Designing a nanobody against a STAS domain

How does a nanobody get a grip on a surface where greasy side chains lie among tiny residues, exposed backbone and scattered charges? It has to cover the nonpolar parts without crowding them, while finding partners for any polar groups it takes away from water. That is the problem posed by a patch of helices and loops on our target, a STAS domain-containing protein from Pseudomonadota.

The target sequence, which may be one domain of the protein: MALTRNVSADGKVVTIKINGRFDFSVHQEFREAYDANCGKASDFVLDLANTEYIDSAACGMLLVFRDAVGGNNANISIANANHEIVRTLTMLQFHKMFKIA

The starting nanobody: QLQLVESGGGLVQAGGSMRLSCAASGSIFDDLMGWHRQAPGKQRELVAAITGGFIGYDDSVKGRFTISRDNTKNTVYLQMNSLKVEDTAVYYCARILIVGGRGSSYWGQGTQVTVSS

Predicted starting complex, target first:
Amino acid sequence: MALTRNVSADGKVVTIKINGRFDFSVHQEFREAYDANCGKASDFVLDLANTEYIDSAACGMLLVFRDAVGGNNANISIANANHEIVRTLTMLQFHKMFKIA
Amino acid sequence: QLQLVESGGGLVQAGGSMRLSCAASGSIFDDLMGWHRQAPGKQRELVAAITGGFIGYDDSVKGRFTISRDNTKNTVYLQMNSLKVEDTAVYYCARILIVGGRGSSYWGQGTQVTVSS
């Protein structure tokens, strides 16, 4: 599975895990993953532990995701990303919009 | 050859409008293009970004600023409306290239925007 989704027992934390390539090919699955709990969840975790690749389309998808789940009120963590992905996201100033662990 | 040249900055009264342009020396079709700003004593912050069909804005400028792109001219624009004194900053155009999972950033020289009350 290129993308898996897990919801905490109380429904408040949604974890989205991307396996392999984070690019436009997962666009529909990614949108469906966060839209399903948009009104119920308070926290979103994007788990990139198994993510090997990210491109500019994926970075655009992250911006749409943030707007969809609350904008200024969004609580989104990007977890377990490798060094190169963290560097890329930091160059984009995404650390100001997402909590990057 | 990745040159970015900003233009369009200057002095404007609060409530006014201004359009910034960023001309790139090569194709920007697949790139993440963005506008950042740095006010005196503050860190540089993302204002707006565009890639493919995706557009994003910092919450402080939503509804007032519009980013757009003309791929035939390799130019990115920032239309700024309802300007506030708080928008005063040097505005930088940025191009992020992601090749094989590696990101490289390219920045213009910046253009000063000053909003007077």
């Amino acid at each position: 599975m290129a993308l898996t989704r897990n919801v905490s027992a109380d429904g408040k934390v949604v974890t989205i895990k991307i396996n392999g390539r984070f690019d436009f090919s997962v666009h529909q699955e990614f949108r469906e993953a966060y839209d399903a709990n948009c009104g119920k969840a308070s926290d979103f975790v994007l788990d990139l532990a198994n993510t090997e690749y990210i491109d500019s389309a994926a970075c655009g998808m992250l911006l749409v995701f943030r707007d969809a789940v609350g904008g200024n009120n969004a609580n989104i963590s990007i977890a377990n990303a490798n060094h190169e992905i963290v560097r890329t996201l930091t160059m984009l100033q995404f650390h100001k919009m997402f909590k990057i662990a | 050859q990745l040159q970015l040249v900003e233009s369009g900055g200057g002095l404007v009264q609060a409530g006014g409008s201004m359009r910034l342009s960023c001309a790139a020396s090569g194709s920007i079709f697949d790139d993440l293009m963005g506008w950042h700003r740095q006010a005196p004593g503050k860190q540089r912050e993302l204002v707006a970004a565009i890639t493919g069909g995706f557009i994003g804005y910092d919450d402080s400028v939503k509804g007032r600023f519009t980013i757009s792109r003309d791929n035939t001219k390799n130019t990115v624009y920032l239309q700024m409306n309802s300007l506030k004194v708080e928008d005063t900053a040097v505005y930088y155009c940025a191009r992020i290239l992601i090749v094989g999972g590696r990101g490289s950033s390219y920045w213009g020289q910046g253009t000063q925007v000053t909003v007077s009350s």

Every structure and every verdict here comes from computation, and no affinity has been measured. Residues are numbered sequentially along each chain, rather than by an antibody scheme. All swaps are in the binder, whose recognition loops are called CDR1, CDR2 and CDR3. Each variant is built from the running best and compared with it, beginning with the starting design.

What happens with L32S in CDR1 and F54R in CDR2, which trade two hydrophobic side chains for a small polar one and a charged one? The starting design has no reliable pose, so we cannot say what the old residues touch.

Result: The variant scores below the start and is dropped. Its placement is also uncertain, leaving no contacts to explain the loss.

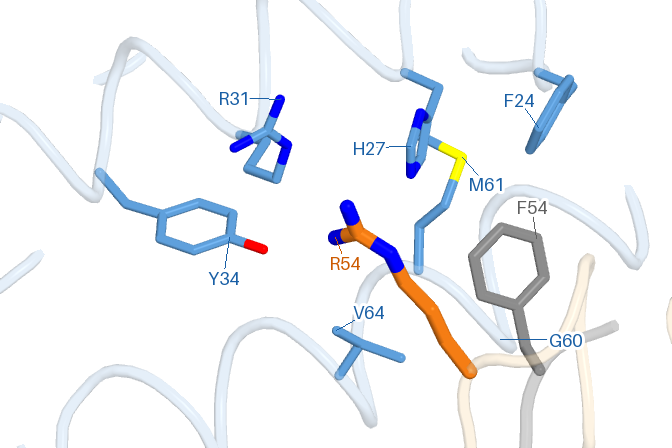
F54R with target residues including F24, H27, M61 and V64, showing the old side chain in gray, the new one in orange and the target's residues in blue. Only one of the repeated predictions is pictured each time, with dashes for its possible hydrogen bonds; the discussion ignores those that don't recur across predictions.

Suppose we shorten the same leucine with L32V and put an amide into CDR3 with I98N, again with no known partners for either old residue. Which way does the prediction move?

Result: This pair is predicted to bind worse, and still finds no dependable pose. Giving up nonpolar surface may be the cost, though neither swap can be singled out.

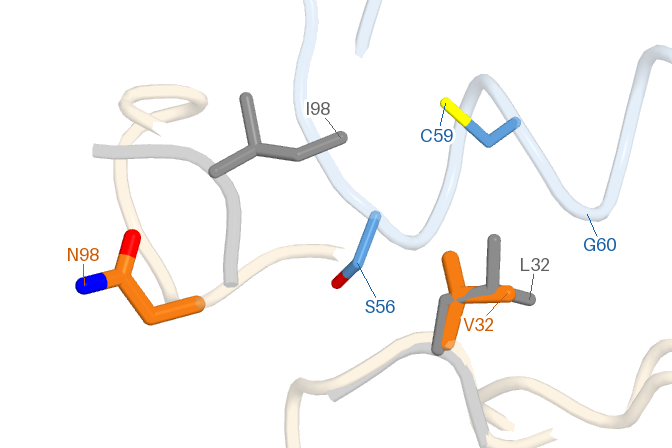
I98N and L32V near target S56, C59 and G60, with the old binder laid onto the new pose.

What about I98Y alone, which replaces that unplaced isoleucine with a large aromatic ring?

Result: It scores below the start, which remains the running best. The pose stays unresolved, so we can only guess that the polar tip or the bulk of tyrosine is unwelcome.

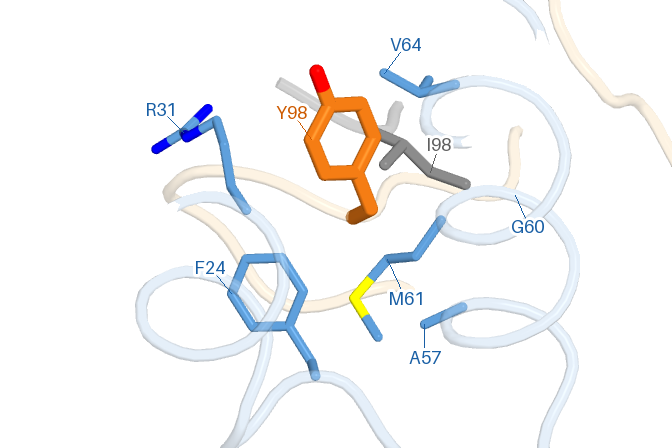
I98Y near target residues including F24, A57 and M61, with the old binder superimposed on the new pose.

Now take G56A in CDR2 and I96F in CDR3, two more positions with no trustworthy contacts. What do an added methyl group and an added ring do?

Result: The variant is predicted to bind better, and both swaps enter the running best. A definite pose emerges, with binder A56 against target L63 and binder F96 against target T88 and L92. Both plausibly bury nonpolar surface on the helices, but their contributions cannot be separated.

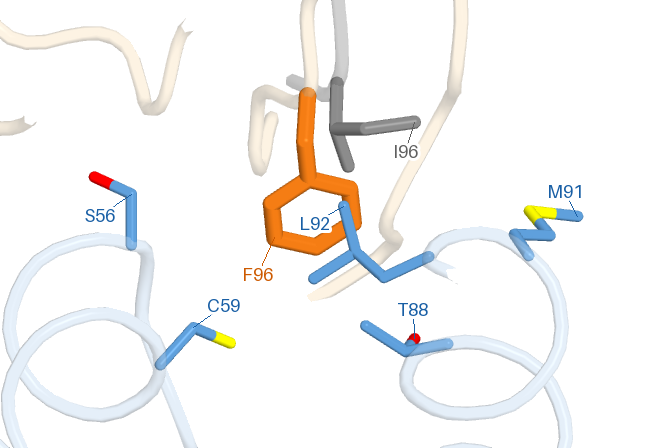
I96F among target S56, C59, T88, M91 and L92.

Binder V99 in CDR3 makes no lasting contact with the target. Does V99T, which keeps the branched shape and introduces a hydroxyl, matter?

Result: The score is essentially unchanged, and the swap is not kept. T99 finds no steady partner either. Binder L32 shifts from target L92 to C59 and binder I98 meets target S56, with no evident net benefit.

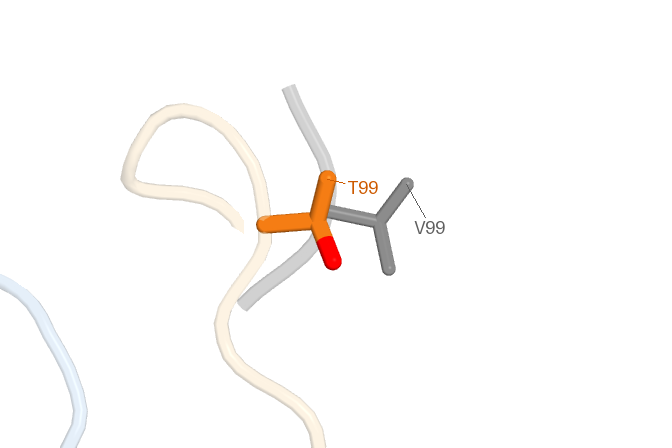
V99T, with no target residue close enough to be drawn.

Binder F54 in CDR2 lies against target F24, H27, G60, M61 and V64. What if F54M makes that ring a flexible chain, together with V99T at the unengaged CDR3 position?

Result: The pair scores above the running best and replaces it. M54 gives up target H27, reaches A57 and keeps the other partners. Binder T99 now hydrogen-bonds to target Y53, and binder I98 settles against target S56, bonding backbone to backbone. Binder D30 loses its bond to target S56, and binder L32 leaves target L92. Since V99T alone makes little difference, methionine is the likelier cause, perhaps because it molds to the helix and lets CDR3 seat itself. The two swaps may also cooperate.

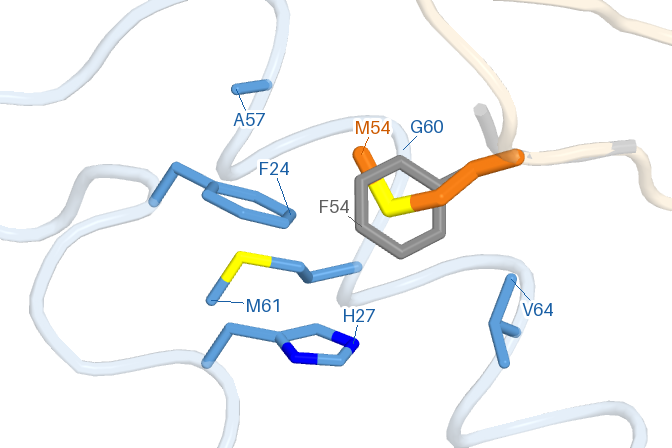
F54M with target F24, H27, A57, G60, M61 and V64.

Binder S104 in CDR3 only grazes target M91. What comes of giving it a longer polar side chain with S104N?

Result: Predicted binding is about level, so the running best stands. N104 brushes M91 just as lightly, suggesting that this position contributes little.

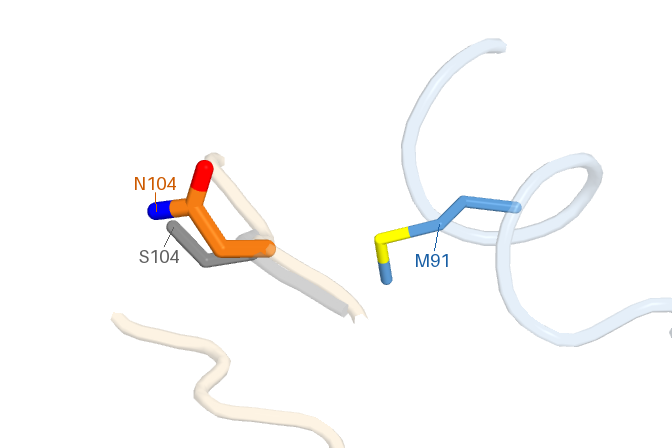
S104N beside target M91.

Consider G52L, L97N and S104N together. Binder G52 in CDR2 has no steady partner, while in CDR3, L97 skims target S56 and S104 skims target M91. How does this combination fare?

Result: It is predicted to bind better, and all three swaps are carried forward. L52 lightly touches target F24 and A57, and both asparagines keep the old glancing contacts. Elsewhere, binder L32 meets target L63 and the backbone of binder F96 bonds to target S56, while binder G103 loses a backbone bond to target T88. S104N is neutral alone, so the gain probably involves G52L, L97N or both, possibly through a change in how the loops sit.

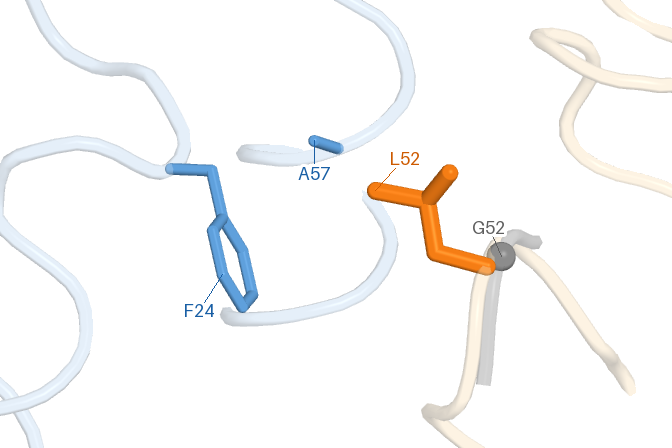
G52L near target F24 and A57.

Binder G103 in CDR3 is just within reach of target T88 and M91. G103A adds a methyl group and removes some backbone freedom. How does that trade work out?

Result: The variant scores above the running best and takes its place. A103 now rests against both target residues. Several polar links disappear: the hydrogen bonds from binder T99 to target Y53 and from binder G101 to target I54, and the salt bridge from binder R102 to target E84. Closer packing and a less floppy loop may be worth more than links that water can replace.

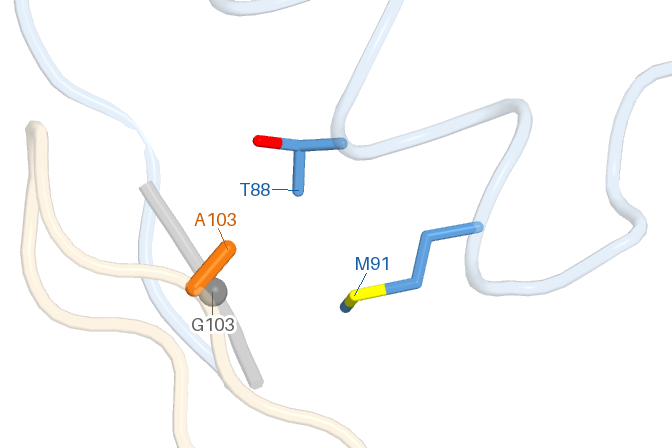
G103A with target T88 and M91.

Nearby, binder G101 makes faint contact with target E84. What should we expect from G101P, which locks the backbone into a ring?

Result: It is predicted to bind far worse and is discarded. P101 does press against target E84 and make a backbone hydrogen bond to target T88, and binder Q43 reaches target K96. But binder L32 leaves target L63, and binder D58 loses its bond to target N72. Such distant changes suggest that proline reshapes the loop and tilts the whole nanobody.

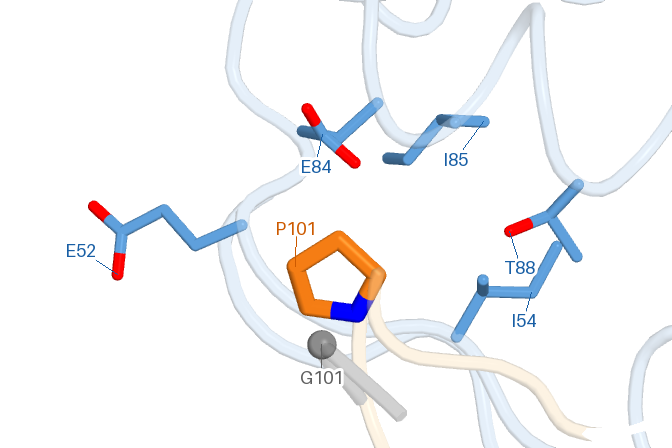
G101P among target E52, I54, E84, I85 and T88.

In the running best, binder L52 now leans on target A57. Does it matter if L52I moves the side chain's branch closer to the backbone?

Result: The isomer scores below the running best, so leucine stays. I52 holds no steady contact, which suggests that reaching this patch depends on shape as well as greasiness.

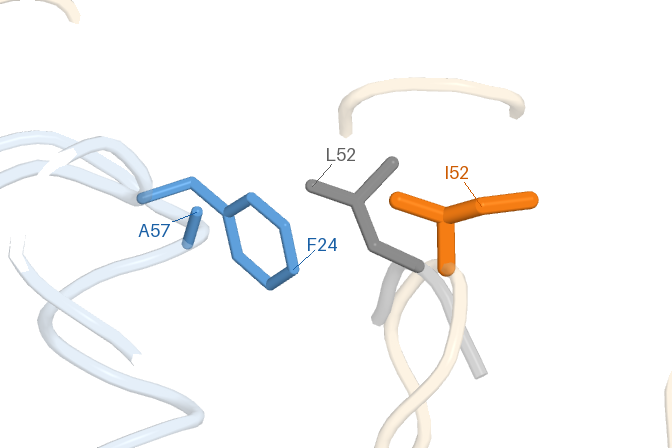
L52I near target F24 and A57.

Binder F96 sits against target L92, and its backbone bonds to target S56. What happens when F96L accompanies L52I, the swap beside target A57?

Result: Predicted binding is far worse, and neither swap is kept. I52 again lacks a partner. L96 contacts target C59, M91 and L92 but loses the bond to S56, and binder I98 loses its own backbone bonding to S56 and its packing against target I54. New contacts from binder L32 to target L92 and from binder A103 to target R87 do not compensate. The drop exceeds that of L52I alone, so the ring probably helps hold the CDR3 backbone in place.

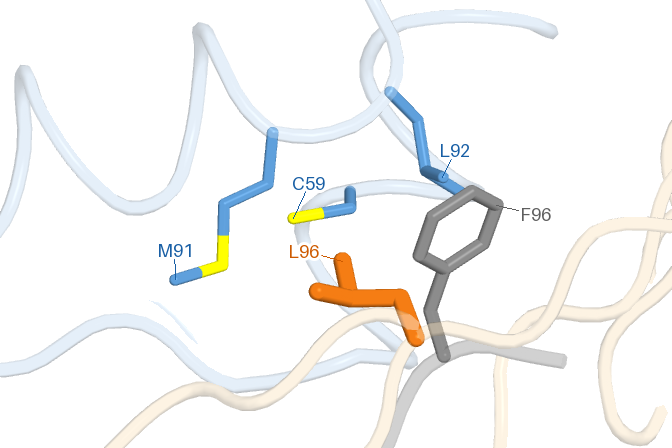
F96L with target C59, M91 and L92.

Binder T51 in CDR2 brushes target S56, A57 and G60. What follows from trimming it with T51A?

Result: The variant is predicted to bind better and becomes the running best. A51 only skims target S56 and G60 and gains nothing new, so the contacts do not explain the improvement. Perhaps a small side chain with no hydroxyl to bury sits more easily here.

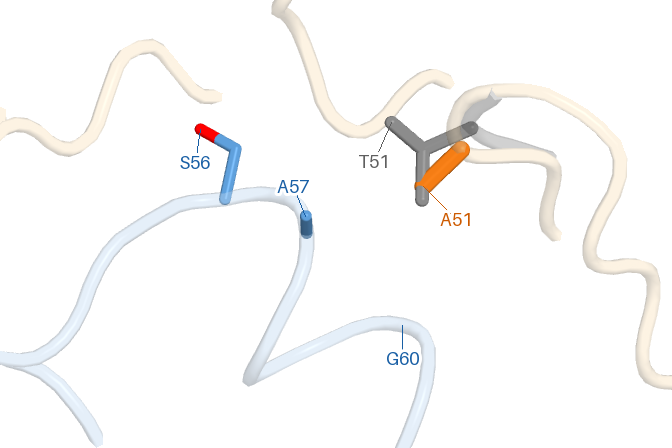
T51A near target S56, A57 and G60.

Also in CDR2, binder A49 grazes target L63 and binder D58 hydrogen-bonds to target N72. How do A49N and the charge reversal D58K play out?

Result: The pair scores far below the running best and is set aside. N49 pushes a polar amide against target L63, and K58 has no steady partner. Binder D59 picks up a bond to target N72 but leaves G71, while binder L46 and I98 lose target L63 and M91, respectively. Either the amide on a greasy patch or the loss of the aspartate could be responsible.

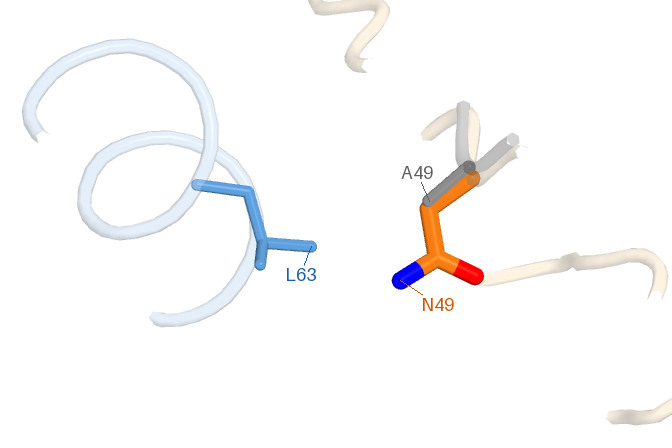
A49N beside target L63.

Return to binder F96, with its ring on target L92 and its backbone bonded to target S56. What does the larger ring of F96W do?

Result: Tryptophan is predicted to bind worse, so phenylalanine remains. W96 keeps both interactions, but binder I98 loses contact with target M91, possibly nudged aside by the extra bulk. With the leucine variant in mind, phenylalanine looks like the closest fit in size and shape.

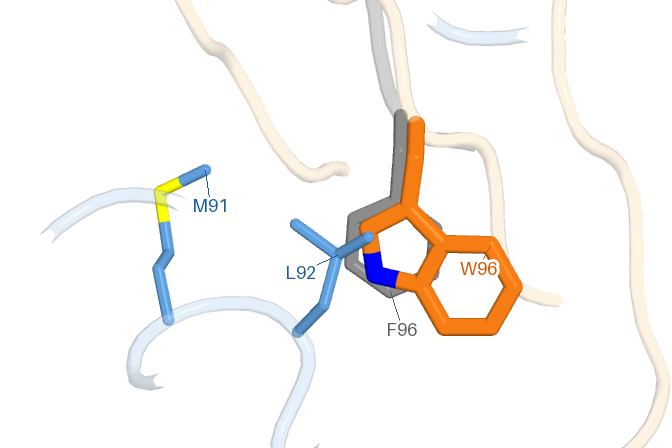
F96W with target M91 and L92.

Binder L32 and A56 both rest on target L63, and binder A103 rests on target T88 and M91. What if L32Q makes the first polar while A56I and A103V enlarge the other two?

Result: The variant scores far below the running best, no longer has a credible pose, and is rejected. Burying an amide or overfilling a snug space could each do this, but there are no reliable contacts to tell us which swap matters.

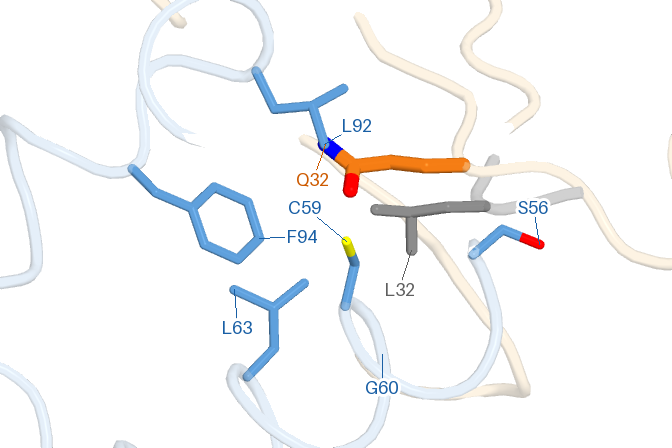
L32Q near target residues including C59, L63, L92 and F94.

The overall best is therefore the design reached with T51A, which is predicted to bind far better than the start. It carries T51A, G52L, F54M, G56A, I96F, L97N, V99T, G103A and S104N.

Its sequence: QLQLVESGGGLVQAGGSMRLSCAASGSIFDDLMGWHRQAPGKQRELVAAIALGMIAYDDSVKGRFTISRDNTKNTVYLQMNSLKVEDTAVYYCARFNITGGRANSYWGQGTQVTVSS

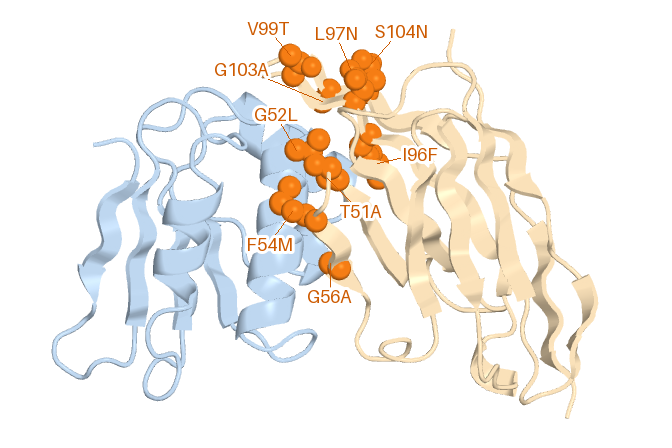
The whole final complex, with the target in pale blue, the binder in pale orange and the side chains that differ from the start as orange spheres.

So what does this target want from a binder? The predictions favor closely fitted nonpolar side chains across its helices. Flexible binder M54 covers target F24, A57, G60, M61 and V64, with binder L52 also reaching F24 and a small alanine preferred at binder position 51. Binder L32, L46 and A56 gather around target L63. In CDR3, F96 meets target L92, A103 fits against target T88 and M91, and I98 stretches from those helix residues to target I54, D55 and S56.

Polar contacts appear to keep this packing aligned. The backbones of binder F96 and I98 bond to target S56, and that of binder G100 to target I54. At the edge, binder D58 and D59 bond to target N72, and binder K62 forms a salt bridge with target D67, although D59 brings a like charge close to it.

The predictions disfavor proline at binder position 101, isoleucine at 52, and tryptophan or, apparently, leucine at 96. Less certainly, because those swaps come in groups, they argue against polar side chains facing target L63, a positive charge at binder position 58, and bulkier replacements for binder A56 and A103.